Scientist: The target is a RimJ/RimL family protein N-acetyltransferase from Deinococcus: MTLNPTHLPVPTELVTPRFALRRQQLTDNAVDYDAVMDSQGDLRIWSDSTWPEDTFTLKENAQDLAMHIGEHDRDEAYGFSIFSADQGQFLGSLYVNQVAPFIDNYRTDSQTAERLKQVDARVEYWLRRGVDRAFEMEFLRAVQAWMVEAWWFQRVAFGSRRGMHEQRGRYEAAGMTELAQLIAKEGERRFHFHT

The starting nanobody, numbered sequentially along the chain, is: QVQLQESGGGLVQPGGSLRLSCAASGFTFSNYVMRWYRQAPGEEREFVAFIISDGSITNYADSVKGRFTISRDNGKNTLYLQMNSLKPEDTAVYFCVATDRGRARSWGQGTQVTVSS

Predicted complex (target, then binder):
Amino acid sequence: MTLNPTHLPVPTELVTPRFALRRQQLTDNAVDYDAVMDSQGDLRIWSDSTWPEDTFTLKENAQDLAMHIGEHDRDEAYGFSIFSADQGQFLGSLYVNQVAPFIDNYRTDSQTAERLKQVDARVEYWLRRGVDRAFEMEFLRAVQAWMVEAWWFQRVAFGSRRGMHEQRGRYEAAGMTELAQLIAKEGERRFHFHT
Amino acid sequence: QVQLQESGGGLVQPGGSLRLSCAASGFTFSNYVMRWYRQAPGEEREFVAFIISDGSITNYADSVKGRFTISRDNGKNTLYLQMNSLKPEDTAVYFCVATDRGRARSWGQGTQVTVSS
Repeated sequence: MTLNPTHLPVPTELVTPRFALRRQQLTDNAVDYDAVMDSQGDLRIWSDSTWPEDTFTLKENAQDLAMHIGEHDRDEAYGFSIFSADQGQFLGSLYVNQVAPFIDNYRTDSQTAERLKQVDARVEYWLRRGVDRAFEMEFLRAVQAWMVEAWWFQRVAFGSRRGMHEQRGRYEAAGMTELAQLIAKEGERRFHFHT
Repeated sequence: QVQLQESGGGLVQPGGSLRLSCAASGFTFSNYVMRWYRQAPGEEREFVAFIISDGSITNYADSVKGRFTISRDNGKNTLYLQMNSLKPEDTAVYFCVATDRGRARSWGQGTQVTVSS
């Protein structure tokens, strides 16, 4: 399964006065790991899991990046590192992922499944602890524009998990509405799609 | 299409053992951190264990440490959970999950484990 069946050029970067995105590289591992471990509480909410555990290591982080790079090379998903423009500080990651294989593992009624057919990709991102609210809103609006202007997708949705209430508020402040939500087959875990 | 299929569940007496398997297809199994979760009726899913892609690091919930062992065979695209010294509190549906930075990429259908009193 591919995000790029017609082999269009994949955007390589997004550059603004405040930040830049470029594809993840293995050489990002140390700064990525530092940001991950600085943001443990937020990332456990973002992932809706115990990750990153207190015992999470640089070696484990490198394996995650290698997997993302491999998926990117195969057009299965795209992963980007986010850097501040002024100091080159690593700020987080943005992911562009497929929809159909993701939703197969949720309890989805036919009406919700039909709505999600209009979505060509799902976008998730995290920003490290300490990024201010104004920056985060500017980042989100720039990414929205980038997805429309530089990519071939007709429609993308931004994803969030059950505890990400502030993130959903940001999506709505940026003019999005909730298109759908999925409920895990085996519980109360939820995934929300905003467009 | 990513698919995960659990097997090996069943009914067992307290103190007994079971070995769960999870067969994976449709993705490069050896690239993923694999996790076991469980869910009892009326409860949220509970983390049980994870194993990183090359198998060199494992982690367990406190409730199962010393009793459960997670392992993987990347040559057979199979994840395992050896469960020893089972207790009634271990009764649940057990799910394997392929994860990416803790995010669930695919869930199995689950296999029932029942520890009779």

Colleague: All structures and binding effects here are model predictions, and none should be taken as an experimental result.

Scientist: The first round combines F50V in the binder's CDR2 with G102D in CDR3. What is the verdict?

Colleague: Strongly detrimental, by prediction. In the starting design, F50 rests against target E53, and the backbone of G102 hydrogen-bonds to target S49. The variant cannot be placed reliably, so its contacts are unknown. Losing the ring or putting a charge where there was no side chain could each be responsible.

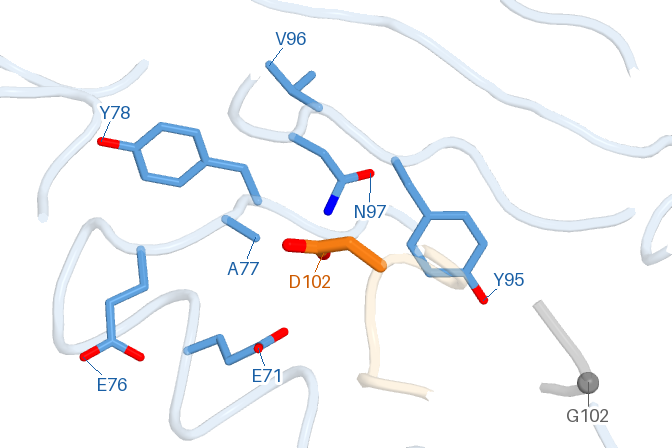
G102D, laid onto the earlier design's pose near target Y95 and N97, with the old side chain gray, the new one orange and target residues blue. Only one of the repeated predictions is pictured each time, with dashes for its possible hydrogen bonds; the text counts only contacts that most of the models share.

Scientist: Does N31Y, in CDR1, make the binder stickier?

Colleague: No, it is predicted to be about equally sticky. Asparagine and tyrosine both lie against target M67, so the ring apparently adds little. Nearby, binder V33 replaces I57 in touching target E60, and binder W107 reaches target R189. The starting design remains the parent sequence.

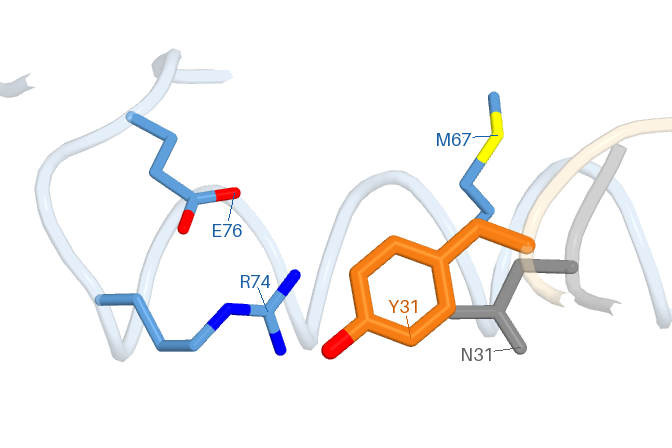
N31Y beside target M67, R74 and E76.

Scientist: Compare a variant carrying R105G and S106G in CDR3 with the parent sequence. Which binds more tightly?

Colleague: The parent sequence, by a wide predicted margin. Binder R105 forms a salt bridge with target E71, while S106 only grazes target N105. The variant has no dependable docking position. Glycines remove that charge pair and may loosen the loop, but the effects cannot be separated.

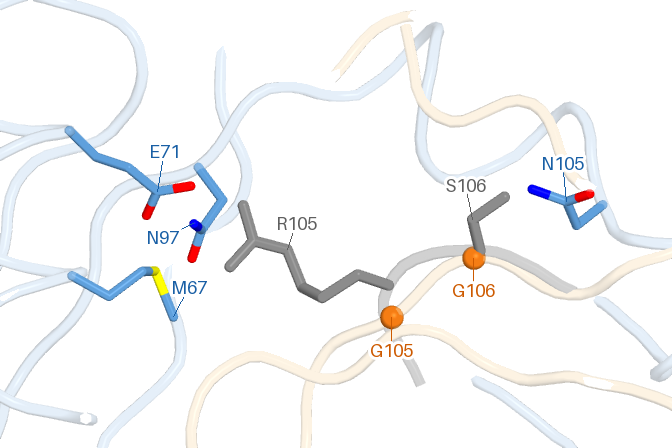
R105G and S106G, laid onto the earlier design's pose near target E71 and N105.

Scientist: What is the verdict on R103Y, also in CDR3?

Colleague: Severely detrimental in the model, which finds no convincing placement for it. The arginine lies along target W46, S47, Y95 and R161 and forms a salt bridge with target E124. Despite the positive target R122 and R161 nearby, this site seems to suit a long, flexible cation better than a neutral ring.

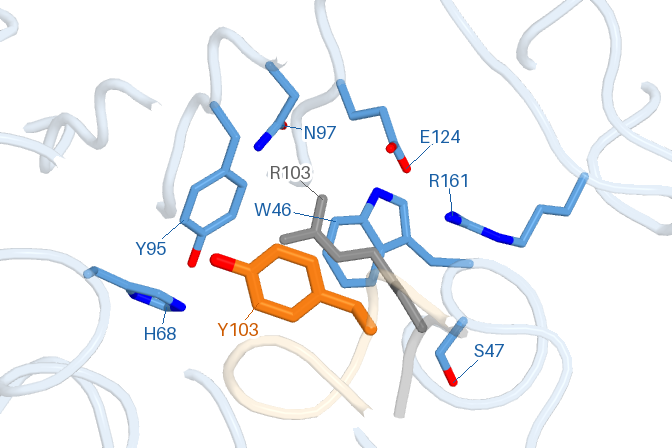
R103Y, laid onto the earlier design's pose among target W46, Y95, E124 and R161.

Scientist: Do V33P in CDR1 and I57E in CDR2 make it stickier?

Colleague: Yes, it is predicted to be stickier. Binder V33 hardly reaches target D64, whereas proline sits against target Q63. Binder I57 touches target E60, whereas glutamate lies along target K59 and forms a salt bridge with it, a natural pairing of charges. At target E53, a hydrogen bond from binder Y37 replaces the salt bridge from binder R35. Neither substitution can take sole credit, and both enter the parent sequence.

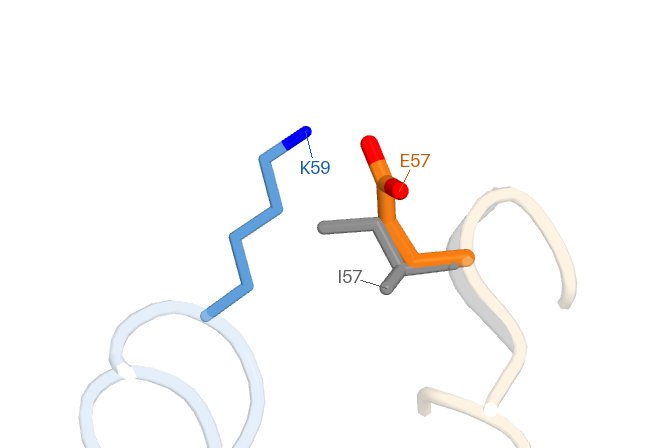
I57E beside target K59, with the old binder laid onto the new pose.

Scientist: Which binds more tightly, that new parent sequence or its I52G variant in CDR2?

Colleague: The I52G variant, and the predicted gain is large. The isoleucine presses against target Q63, which glycine scarcely reaches. Binder R35 gains a salt bridge to target D64 as binder R101 loses its own. The salt bridge from binder E57 to target K59 also goes, as does a hydrogen bond from binder S53 to target Q63. These contacts alone don't explain the gain, though removing bulk may let the surfaces settle together. I52G is carried forward.

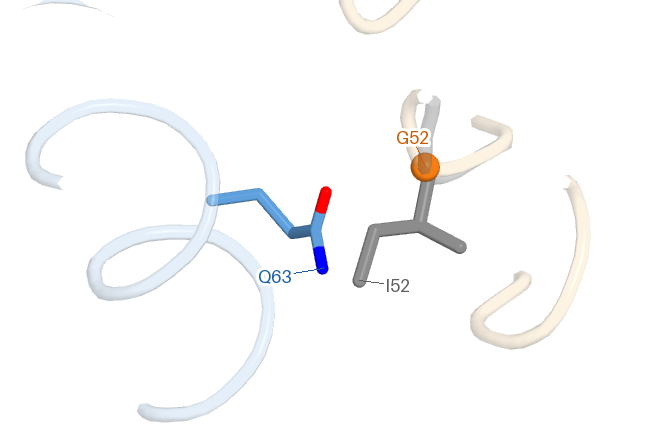
I52G next to target Q63.

Scientist: And the verdict on Y32N in CDR1 with S106N in CDR3?

Colleague: Detrimental, according to the prediction. Binder Y32 lies against target M67 and E71 and hydrogen-bonds to target E71 and E76. The shorter asparagine keeps only M67. Binder N106 makes closer contact with target N105 than serine does, including a hydrogen bond. Losing the tyrosine may outweigh that, though neither change is isolated.

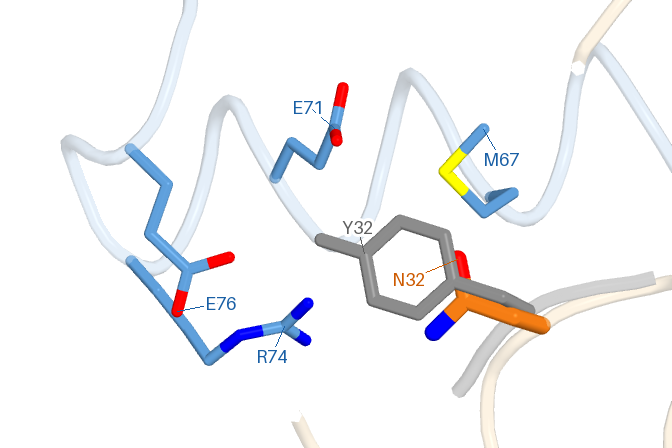
Y32N near target M67, E71 and E76.

Scientist: Is the binder stickier with F50P and R103D?

Colleague: No, it is expected to be far less sticky. Binder F50 now touches target E60 and Q63, and proline keeps only E60. Aspartate at binder position 103 forms salt bridges with target R122 and R161, but sits near the like-charged target E124 and gives up arginine's contacts with target W46, S47 and Y95. Binder R35 also trades target E60 and D64 for E53. Either substitution could be costly, and the new salt bridges don't compensate.

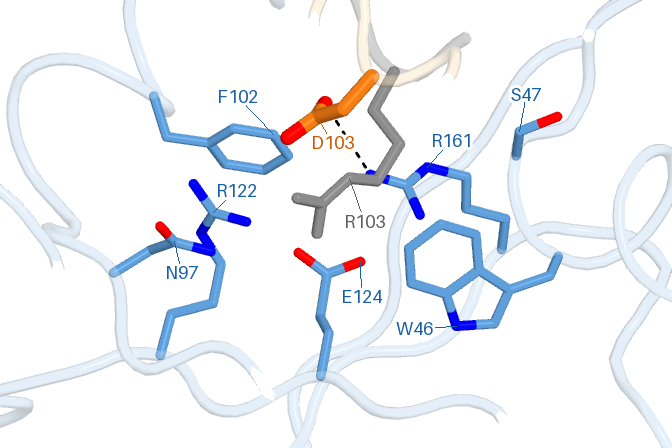
R103D among target R122, E124 and R161.

Scientist: Compare F50W alone with the parent sequence. Which holds on more tightly?

Colleague: Neither, as they look equivalent in the model. Tryptophan covers target E60 and Q63 just as phenylalanine does, suggesting that either aromatic ring serves. Salt bridges shuffle nearby: binder R101 replaces R35 at target D64, and binder E57 pairs with target K59 again. F50 stays.

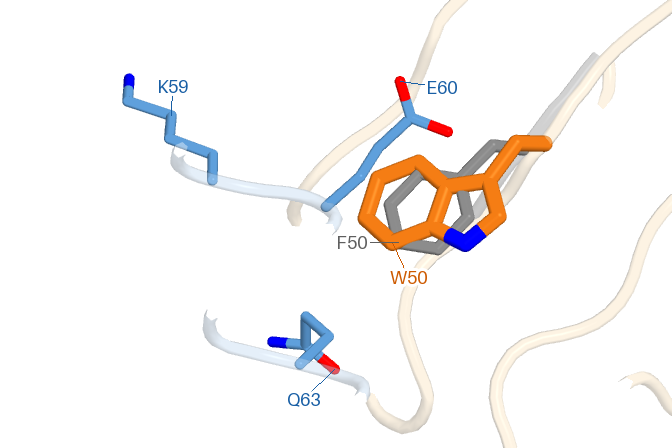
F50W beside target K59, E60 and Q63.

Scientist: What is the verdict on G102S by itself?

Colleague: Predicted to be detrimental. Serine touches target Y95, but glycine's backbone hydrogen bond to target S49 disappears. The neighbours suffer too: binder D100 loses its hydrogen bond to target H68, R101 loses contact with that histidine, and R103 leaves target S47. Even a small side chain seems to disturb how this loop sits.

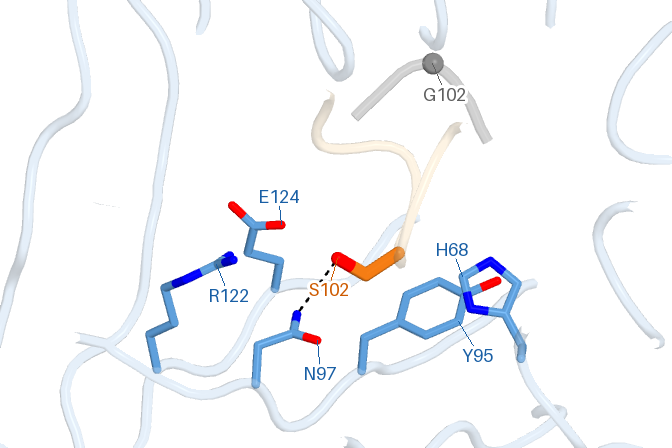
G102S near target H68 and Y95, with the old binder laid onto the new pose.

Scientist: Do P33F and R103F give a stickier binder?

Colleague: No, a much less sticky one is predicted, with no trustworthy arrangement of the complex. In the parent sequence, P33 nestles against target Q63 and M67, and R103 pairs with target E124. Phenylalanine cannot supply that charge, which echoes R103Y, although the added bulk at binder position 33 may also hurt.

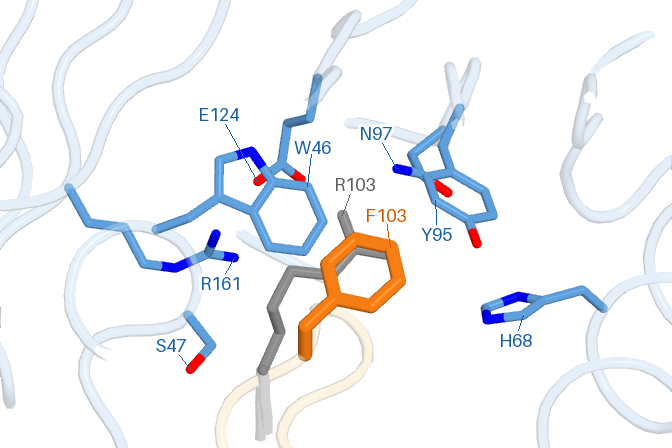
R103F among target W46, Y95, E124 and R161.

Scientist: Between Y32W and the parent sequence, which binds more tightly?

Colleague: Neither has a predicted edge. Tryptophan stays against target M67 but loses tyrosine's hydrogen bonds to target E71 and E76, while binder R101 gains contact with target W46. Those bonds therefore look dispensable, and a large ring against the methionine may matter more. Y32 is retained.

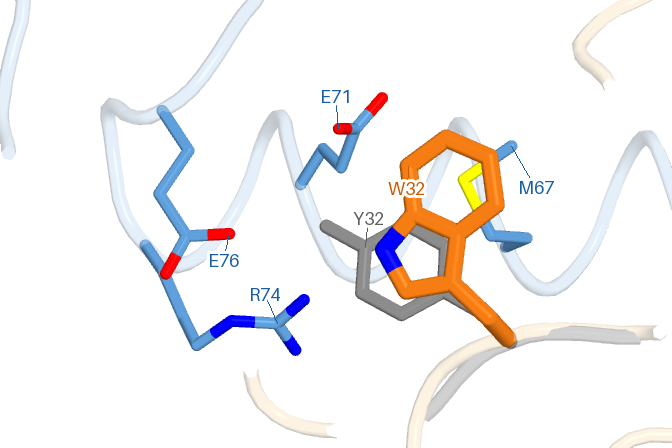
Y32W near target M67, E71 and E76.

Scientist: What about the verdict on S53A, in CDR2?

Colleague: Neutral, as modelled. Binder S53 hydrogen-bonds to target Q63 through its backbone, and alanine does the same, so the hydroxyl appears unnecessary. The parent sequence is unchanged.

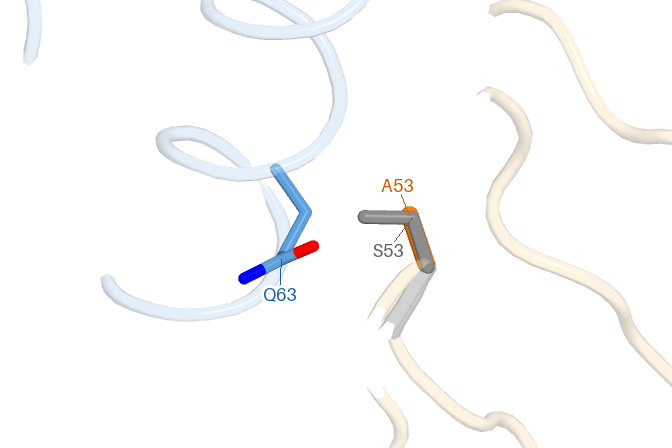
S53A next to target Q63.

Scientist: Does pairing T99S with G102I in CDR3 make it stickier?

Colleague: No, less sticky by prediction. Binder position 99 only skims the target with either residue. Isoleucine contacts target W46, H68 and Y95, and its backbone hydrogen-bonds to target R161 instead of S49. However, binder R103 loses target W46 and S47, and binder D100 loses its bond to target H68. The isoleucine seems to gain at its neighbours' expense, though T99S may contribute.

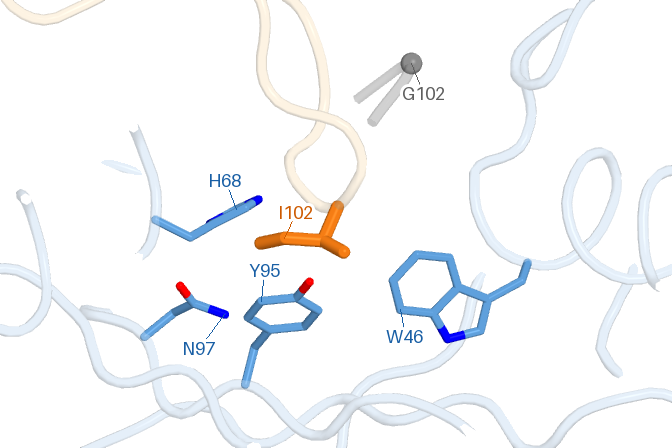
G102I among target W46, H68 and Y95, with the old binder laid onto the new pose.

Scientist: Compare R101Y, in the same loop, with the parent sequence. Which is tighter?

Colleague: The parent sequence is predicted to be. Binder R101 forms a salt bridge with target D32, hydrogen-bonds to target N61 and Y95, and lies against target W51 and H68. Tyrosine meets the rings of target W46, W51 and Y95 but makes none of those polar links, and binder R103 loses its salt bridge to target E124. This aromatic pocket apparently also needs a charged, hydrogen-bonding tip.

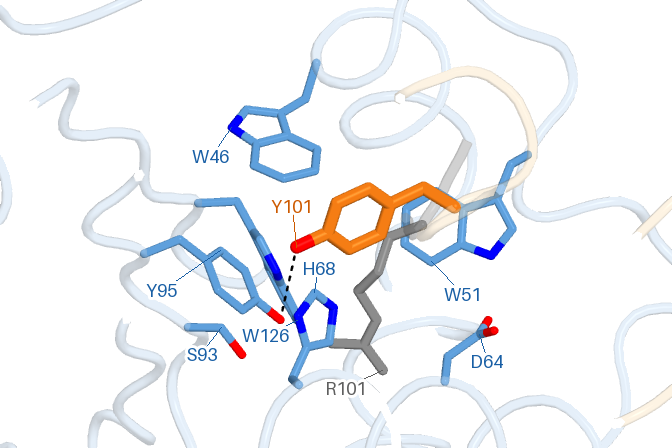
R101Y among target W46, W51, H68 and Y95.

Scientist: What is the verdict on S53G with G102R?

Colleague: Strongly detrimental, the model predicts. Glycine at binder position 53 loses the backbone bond to target Q63. Binder R102 gives up the bond to target S49, but forms a salt bridge with target D32, hydrogen-bonds to target Y95, and touches target W46 and H68. Meanwhile binder R101 loses target H68, and R103 loses target W46 and Y95. That suggests crowding within the loop, though S53G may share the blame.

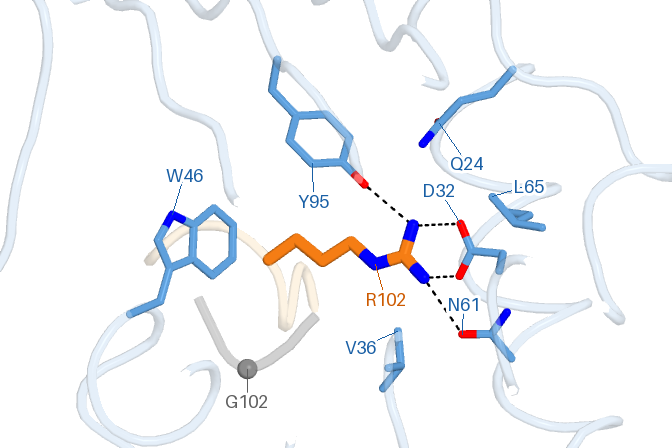
G102R near target D32, W46 and Y95, with the old binder laid onto the new pose.

Scientist: Which design comes out best overall?

Colleague: The one carrying V33P, I52G and I57E, which is predicted to bind far better than the start, with a confidently modelled interface: QVQLQESGGGLVQPGGSLRLSCAASGFTFSNYPMRWYRQAPGEEREFVAFIGSDGSETNYADSVKGRFTISRDNGKNTLYLQMNSLKPEDTAVYFCVATDRGRARSWGQGTQVTVSS

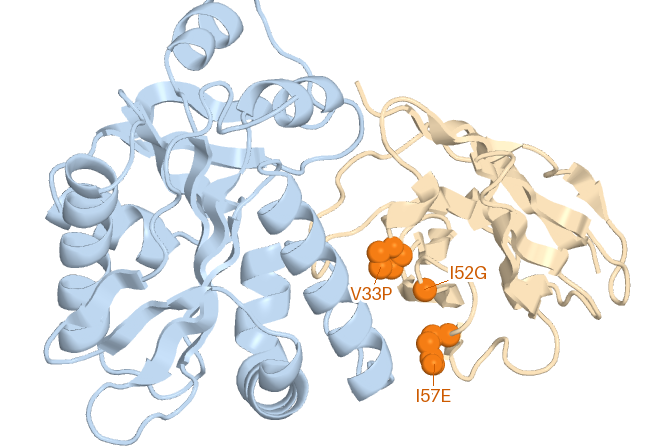
The whole final complex, with the target pale blue, the binder pale orange and side chains that differ from the start as orange spheres.

Scientist: So what does this target want from a binder?

Colleague: The predictions favor an intact CDR3 core: R101 reaching target D32, a glycine at 102 bonding to target S49, and R103 pairing with target E124 beside W46 and Y95. Around it, binder D100 meets target H68 and binder R105 meets target E71, though neither is varied alone.

Along the target's stretch from K59 to E71, they favor large aromatics at binder positions 32 and 50, glycine at 52, and the jointly introduced P33 and E57, with binder R35 pairing with target E60 and D64. Binder position 31 tolerates tyrosine, and 53 tolerates alanine.

They argue against replacing binder R101 or R103 with aromatics, reversing the charge at 103, putting glycines at both 105 and 106, or adding a side chain at 102. New contacts there don't appear to repay the ones the loop loses.